# Designing a minibinder for the Replication initiator A N-terminal domain-containing protein from Lachnospiraceae

Target sequence: MEFRKFDYIDRVHSSQYDFIRIPKAMMDNDGFFGALSIQAKLLYGLLLDRMAVSMKNHWMDEQNRAYIIYPIKEIAEDLSISQRKTSDYLSELEQFGLIEKKQRGQGKPSILYVKNFVYENV

Starting minibinder: DEEEERLKRKAAEIARRFLRERGFTAEKVIVYALKNGKFVVVVKFKEDGEKRTLYLLFTREELEQ

The predicted pose of the binder on its target:
Amino acid sequence: MEFRKFDYIDRVHSSQYDFIRIPKAMMDNDGFFGALSIQAKLLYGLLLDRMAVSMKNHWMDEQNRAYIIYPIKEIAEDLSISQRKTSDYLSELEQFGLIEKKQRGQGKPSILYVKNFVYENV
Amino acid sequence: DEEEERLKRKAAEIARRFLRERGFTAEKVIVYALKNGKFVVVVKFKEDGEKRTLYLLFTREELEQ
């Protein structure tokens, strides 16, 4: 049997945390990002975290665009949700324009381009 | 409801006209009705063969004019 409790956060321990960062601009539900579910915003943060690995390893396509390989099954496992829910949240991001999926043919996993959360003056 | 759908169609029409005036044709237009009464329009189009996305934000009052 394993017993656990949660301690208070203090200055000594605050730097030891590993985080998934969600852009603060995306949490403004009164603007453009109000079109996205909280779950899609969380997923976007997870994809950005995976992009850091891609950028470190120089994974680029022929047009010098960074990409990731992140199968739906793996995403679903990492978030502890169904593959159907994962696909739905990915579709939210794709329809909004924050990701682009690319199929690579038989036997190759699909790749994702993760777009910067871009500001556009209208 | 019927009024929300009407405002979505109006927002989409404005967005398509905005692109046409600039020499582009929208390939897809998606309209989101926000809880605060605003509408977000996401417009997908191509510029020189490249996929582009335009974002517009409307208040309900702007669409009811």

Every structure and binding effect described here is computed rather than measured.

## Step 1: L54I and Y55F

Compare the L54I/Y55F variant with the starting design, our first template: which is predicted to bind more tightly?

Result: The template. Binder position 54 has no lasting target contact either way. Y55, on the binder's third strand, lies against target F32 and F96 and hydrogen-bonds to the F96 backbone. Phenylalanine keeps F32 and reaches target Y119 but loses F96, perhaps for want of a hydroxyl.

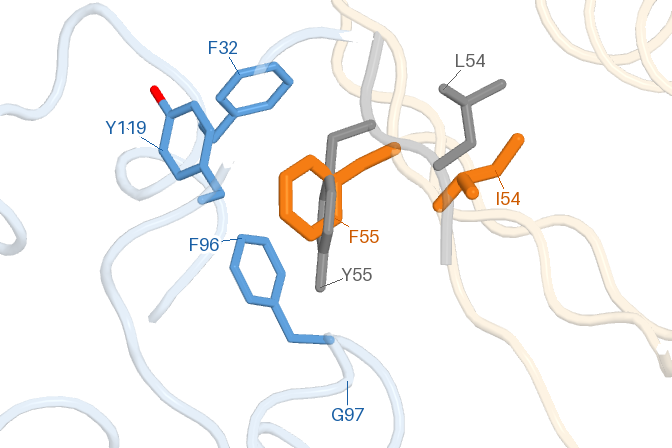
Y55F and L54I near target F32, F96 and Y119, with old side chains gray, new ones orange and target residues blue. Here and below, any dashes link polar atoms that lie close in one sampled model; some don't hold up in repeat predictions, and the text doesn't count them.

## Step 2: Y32W and L56D

Suppose we swap in Y32W and L56D. Would predicted binding be upgraded?

Result: No, downgraded. On the binder's first strand, tryptophan keeps tyrosine's contact with target A35 and adds F96, while position 56 still only grazes target F32. Binder K38 and K51 lose polar links to target D30 and E100. Aspartate suits strands poorly, but either swap could be responsible.

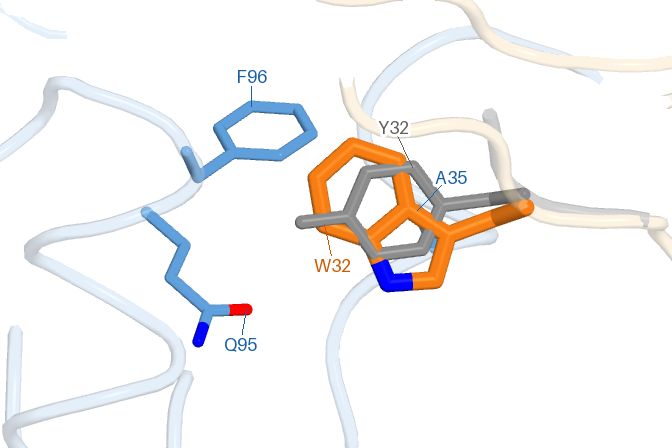
Y32W beside target A35, Q95 and F96.

## Step 3: K44Y

In the model, does K44Y tighten or loosen the complex?

Result: Neither, so the template stays. On the binder's second strand, both residues hydrogen-bond to the backbone of target E94 and Q95. Tyrosine adds a bond to target G97 but gives up packing against Q95, possibly an even trade.

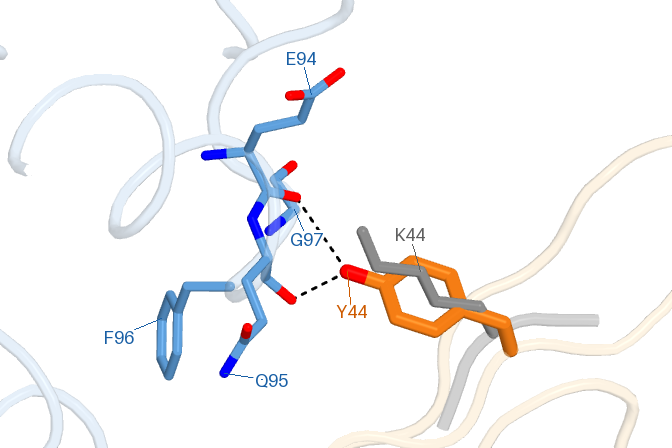
K44Y with target E94, Q95 and G97.

## Step 4: V40S and L56I

Which is expected to bind more tightly, the V40S/L56I variant or the template?

Result: The template, by far, and the variant cannot be placed reliably. Binder V40, on the second strand, nestles against target F32 and A35, whereas L56 only skims F32. Small, polar serine probably covers that greasy patch poorly, though it is not tested alone.

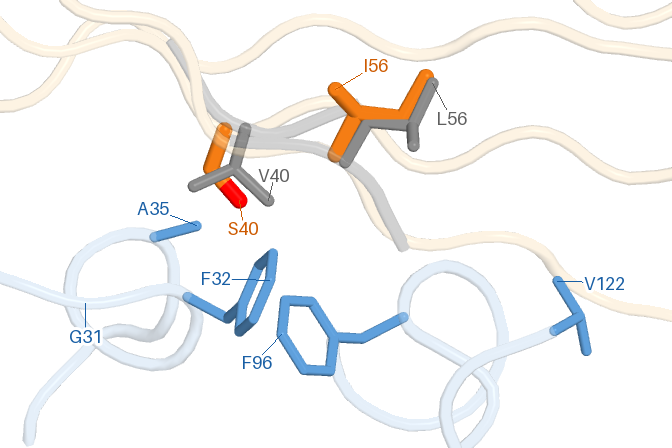
V40S and L56I near target F32 and A35.

## Step 5: V40I and V42T

Would V40I with V42T be a predicted upgrade?

Result: No, a steep downgrade, with no dependable docking. The binder's two valines cover target F32, A35 and F96. Isoleucine may crowd this surface, or threonine may bring an unpartnered hydroxyl against F96.

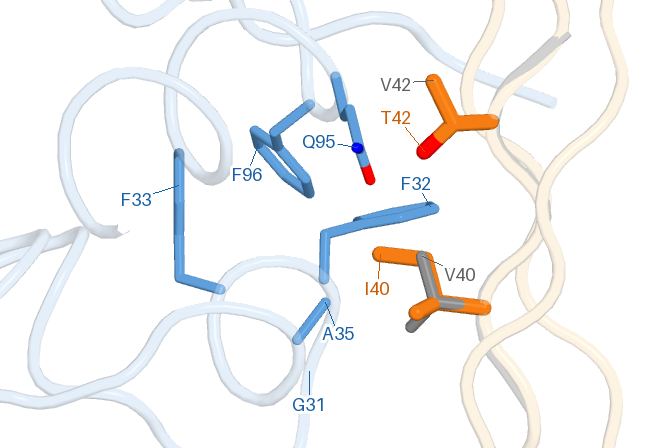
V40I and V42T, laid onto the earlier design's pose, near target F32, A35 and F96.

## Step 6: L57Y

Does L57Y tighten or loosen the modelled complex?

Result: It loosens it greatly, leaving the binder's position uncertain. Binder L57, on the third strand, rests against target F32. A broad, rigid ring plausibly cannot fit where leucine does.

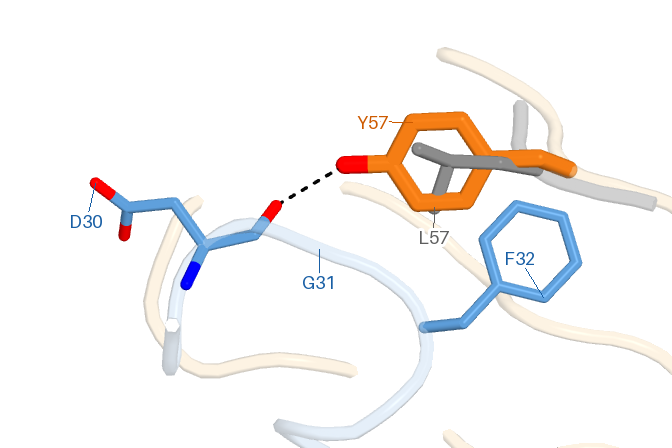
L57Y beside target D30, G31 and F32.

## Step 7: I30Q and Y32I

Set the I30Q/Y32I variant against the template: which is the tighter predicted binder?

Result: The template, by a wide margin, and no trustworthy arrangement emerges for the variant. In the template, binder I30 meets target Q95 and binder Y32 meets target A35. Making one polar and the other smaller may strip too much nonpolar surface from the first strand.

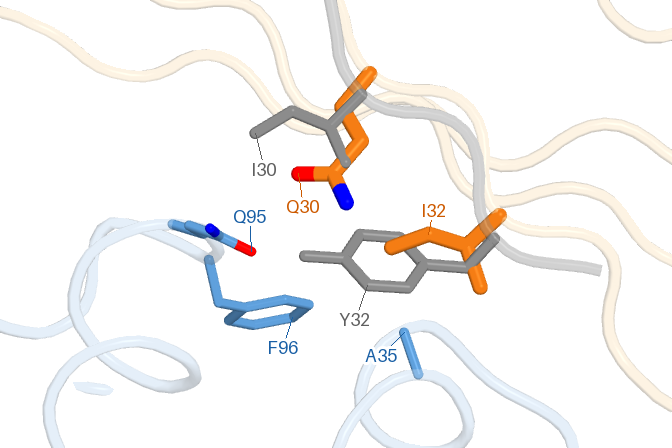
I30Q and Y32I near target A35, Q95 and F96.

## Step 8: I30F

Suppose we make only I30F. Is that an upgrade for predicted binding?

Result: Yes, and it becomes the template. Both residues lean on target Q95, but a flat ring may cover the glutamine better. The gain comes despite binder K51 losing its salt bridge to target E100, suggesting that link is dispensable.

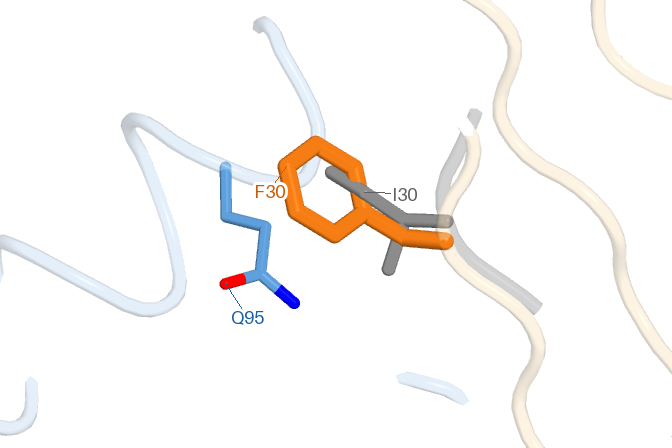
I30F beside target Q95.

## Step 9: V42A and Y55H

In the model, do V42A and Y55H tighten or loosen the complex?

Result: They tighten it, and both are carried forward. Alanine draws back from target F96. Histidine keeps tyrosine's contacts with target F32, F96 and Y119, including the F96 backbone hydrogen bond, and adds a bond to Y119. Binder K51, R52 and T53 now engage target E100, E120 and G97, respectively. The smaller pair may let the third strand settle closer, though neither swap can claim the credit alone.

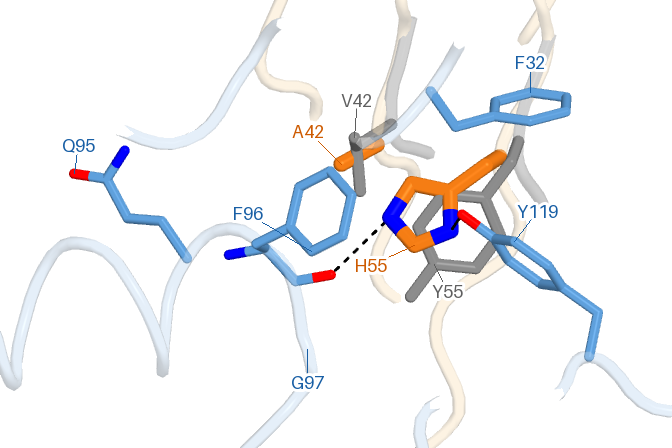
V42A and Y55H with target F32, F96 and Y119.

## Step 10: L34F and E50K

Between the L34F/E50K variant and the template, which should bind more tightly in the model?

Result: The template. Binder L34, on the first strand, sits over target G34. Phenylalanine also reaches target A35, but binder V40 loses that contact, perhaps displaced by the ring. The charge reversal at binder position 50, which loses a faint touch on target R65, could contribute too.

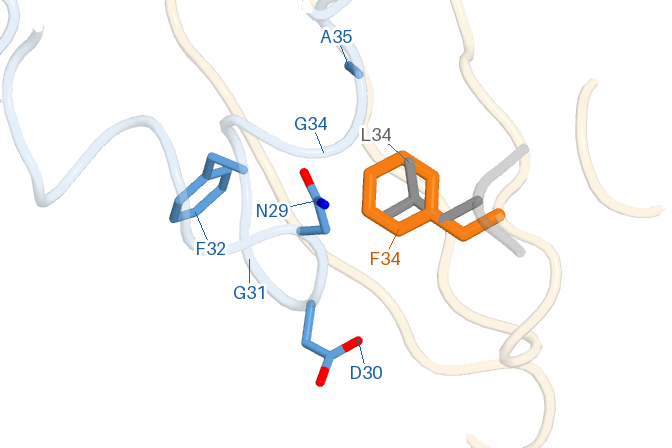
L34F near target G34 and A35.

## Step 11: Y32I

Would Y32I alone upgrade predicted binding?

Result: No, it is a downgrade. Isoleucine still meets target A35, so the contacts do not explain the loss. Tyrosine's flat ring may simply fit better.

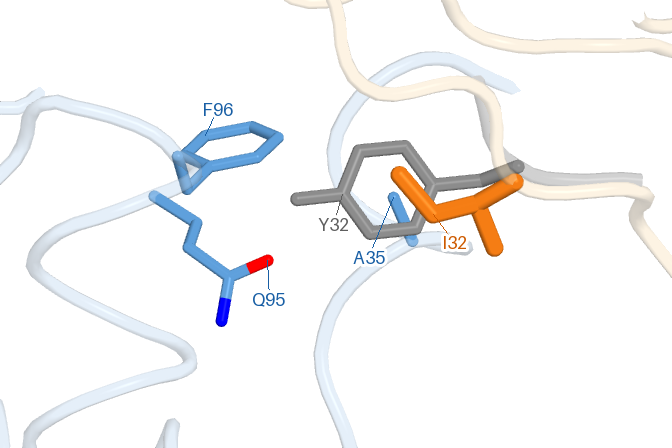
Y32I beside target A35, Q95 and F96.

## Step 12: L34N and K51R

Do L34N and K51R tighten or loosen the computed complex?

Result: They loosen it. Asparagine leaves target G34 and only brushes N29 and D30, while arginine has a slighter contact with target E100 than lysine does. The lost packing seems to outweigh a new salt bridge from binder K38 to target D30.

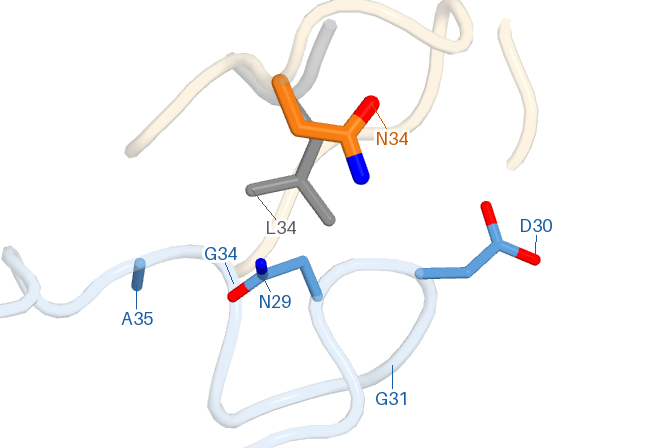
L34N near target N29, D30 and G34.

## Step 13: L34V

Compare the L34V variant with the template: which has the stronger predicted binding?

Result: Neither; they look equivalent, and leucine stays. Valine still covers target G34. Glycine has no side chain, so a modest aliphatic group may be enough to cap it.

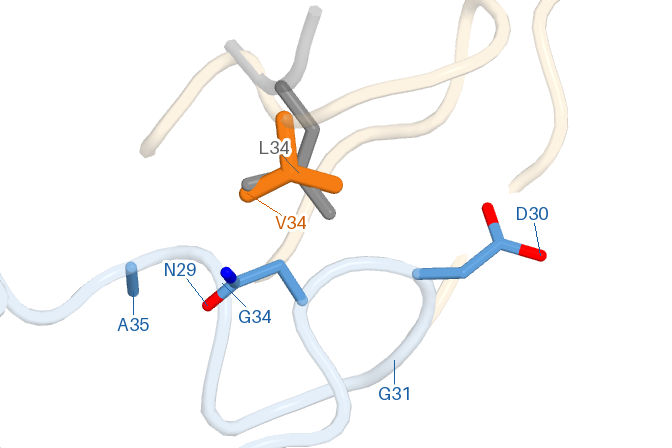
L34V near target G34 and A35.

## Step 14: Y32D and K38G

Suppose Y32D and K38G go in together. Would the model call that an upgrade?

Result: No, a severe downgrade, with no convincing bound position. Aspartate puts a charge where binder Y32 meets nonpolar target A35, and glycine replaces a lysine that only grazes target D30. Both residues may also destabilize the binder's sheet.

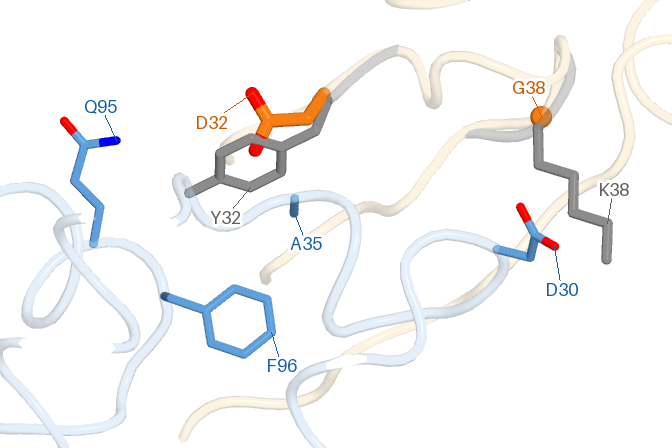
Y32D and K38G, laid onto the earlier design's pose, near target D30 and A35.

## Step 15: K44E

Does K44E make the modelled complex tighter or looser?

Result: Neither, and the template is kept. Glutamate loses lysine's hydrogen bond to the target E94 backbone and finds no lasting partner. That bond apparently contributes little.

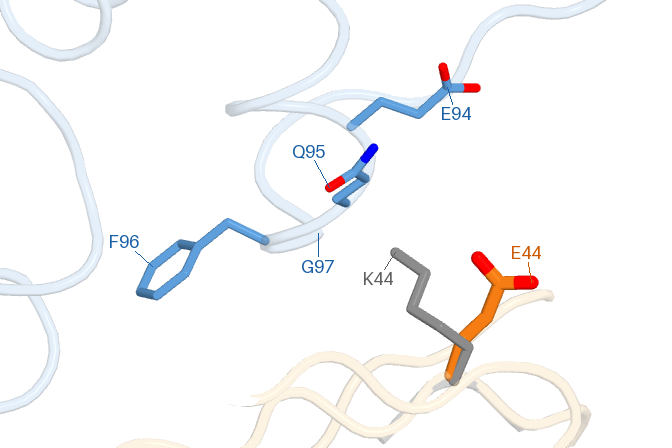
K44E near target E94 and Q95.

## Step 16: K44H and L57M

Which is predicted to bind more tightly, the K44H/L57M variant or the template?

Result: The variant, which becomes the template. Histidine trades the target E94 backbone bond for one to Q95 and lies against that residue. Methionine keeps target F32 and adds G31, perhaps flexing into space that tyrosine cannot use. Binder L34 and A42 also close in on target A35 and F96. Either swap, or both, may supply the gain.

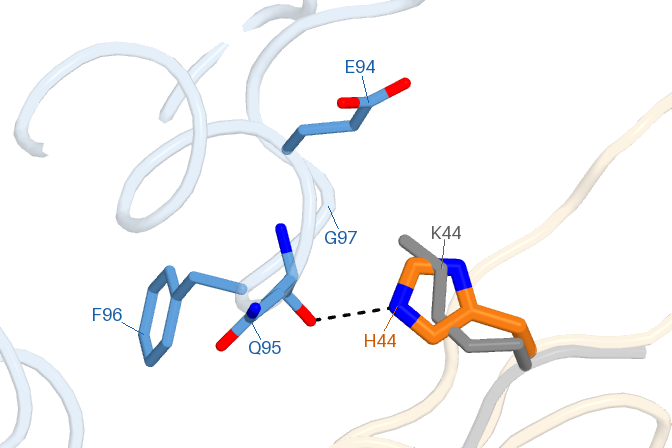
K44H with target E94 and Q95.

## The final design and what the target wants

The best design carries I30F, V42A, K44H, Y55H and L57M. It ranks far above the start in predicted binding, with a confidently modelled interface.

Final sequence: DEEEERLKRKAAEIARRFLRERGFTAEKVFVYALKNGKFVVAVHFKEDGEKRTLHLMFTREELEQ

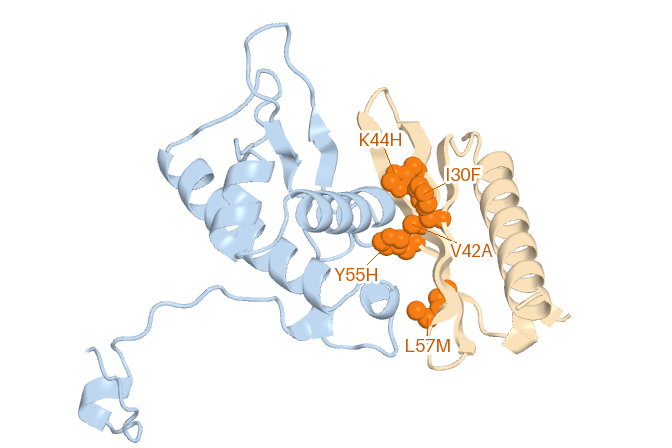
The final complex, with the target pale blue, the binder pale orange and side chains that differ from the start as orange spheres.

The predictions favor a largely nonpolar sheet laid across the target's helical F32, G34, A35, Q95 and F96. On the binder, that means phenylalanine at 30, tyrosine at 32, leucine or valine at 34, valine at 40 and a slender hydrophobic chain at 57. Small A42 works together with H55, whose ring both packs and hydrogen-bonds to the target's F96 backbone and Y119.

At the rim, binder N36 bonds to the target D30 backbone and binder R52 pairs with target E120, though neither is tested directly. Binder position 44 tolerates varied side chains, with histidine favored in company with M57.

The predictions argue against tyrosine at binder position 57 and isoleucine at 32. Less certainly, since the evidence comes from paired swaps, they also disfavor polar residues at 30, 34 and 40, aspartate at 32, extra bulk at 32, 34 or 40, threonine at 42, and a ring at 55 that cannot hydrogen-bond.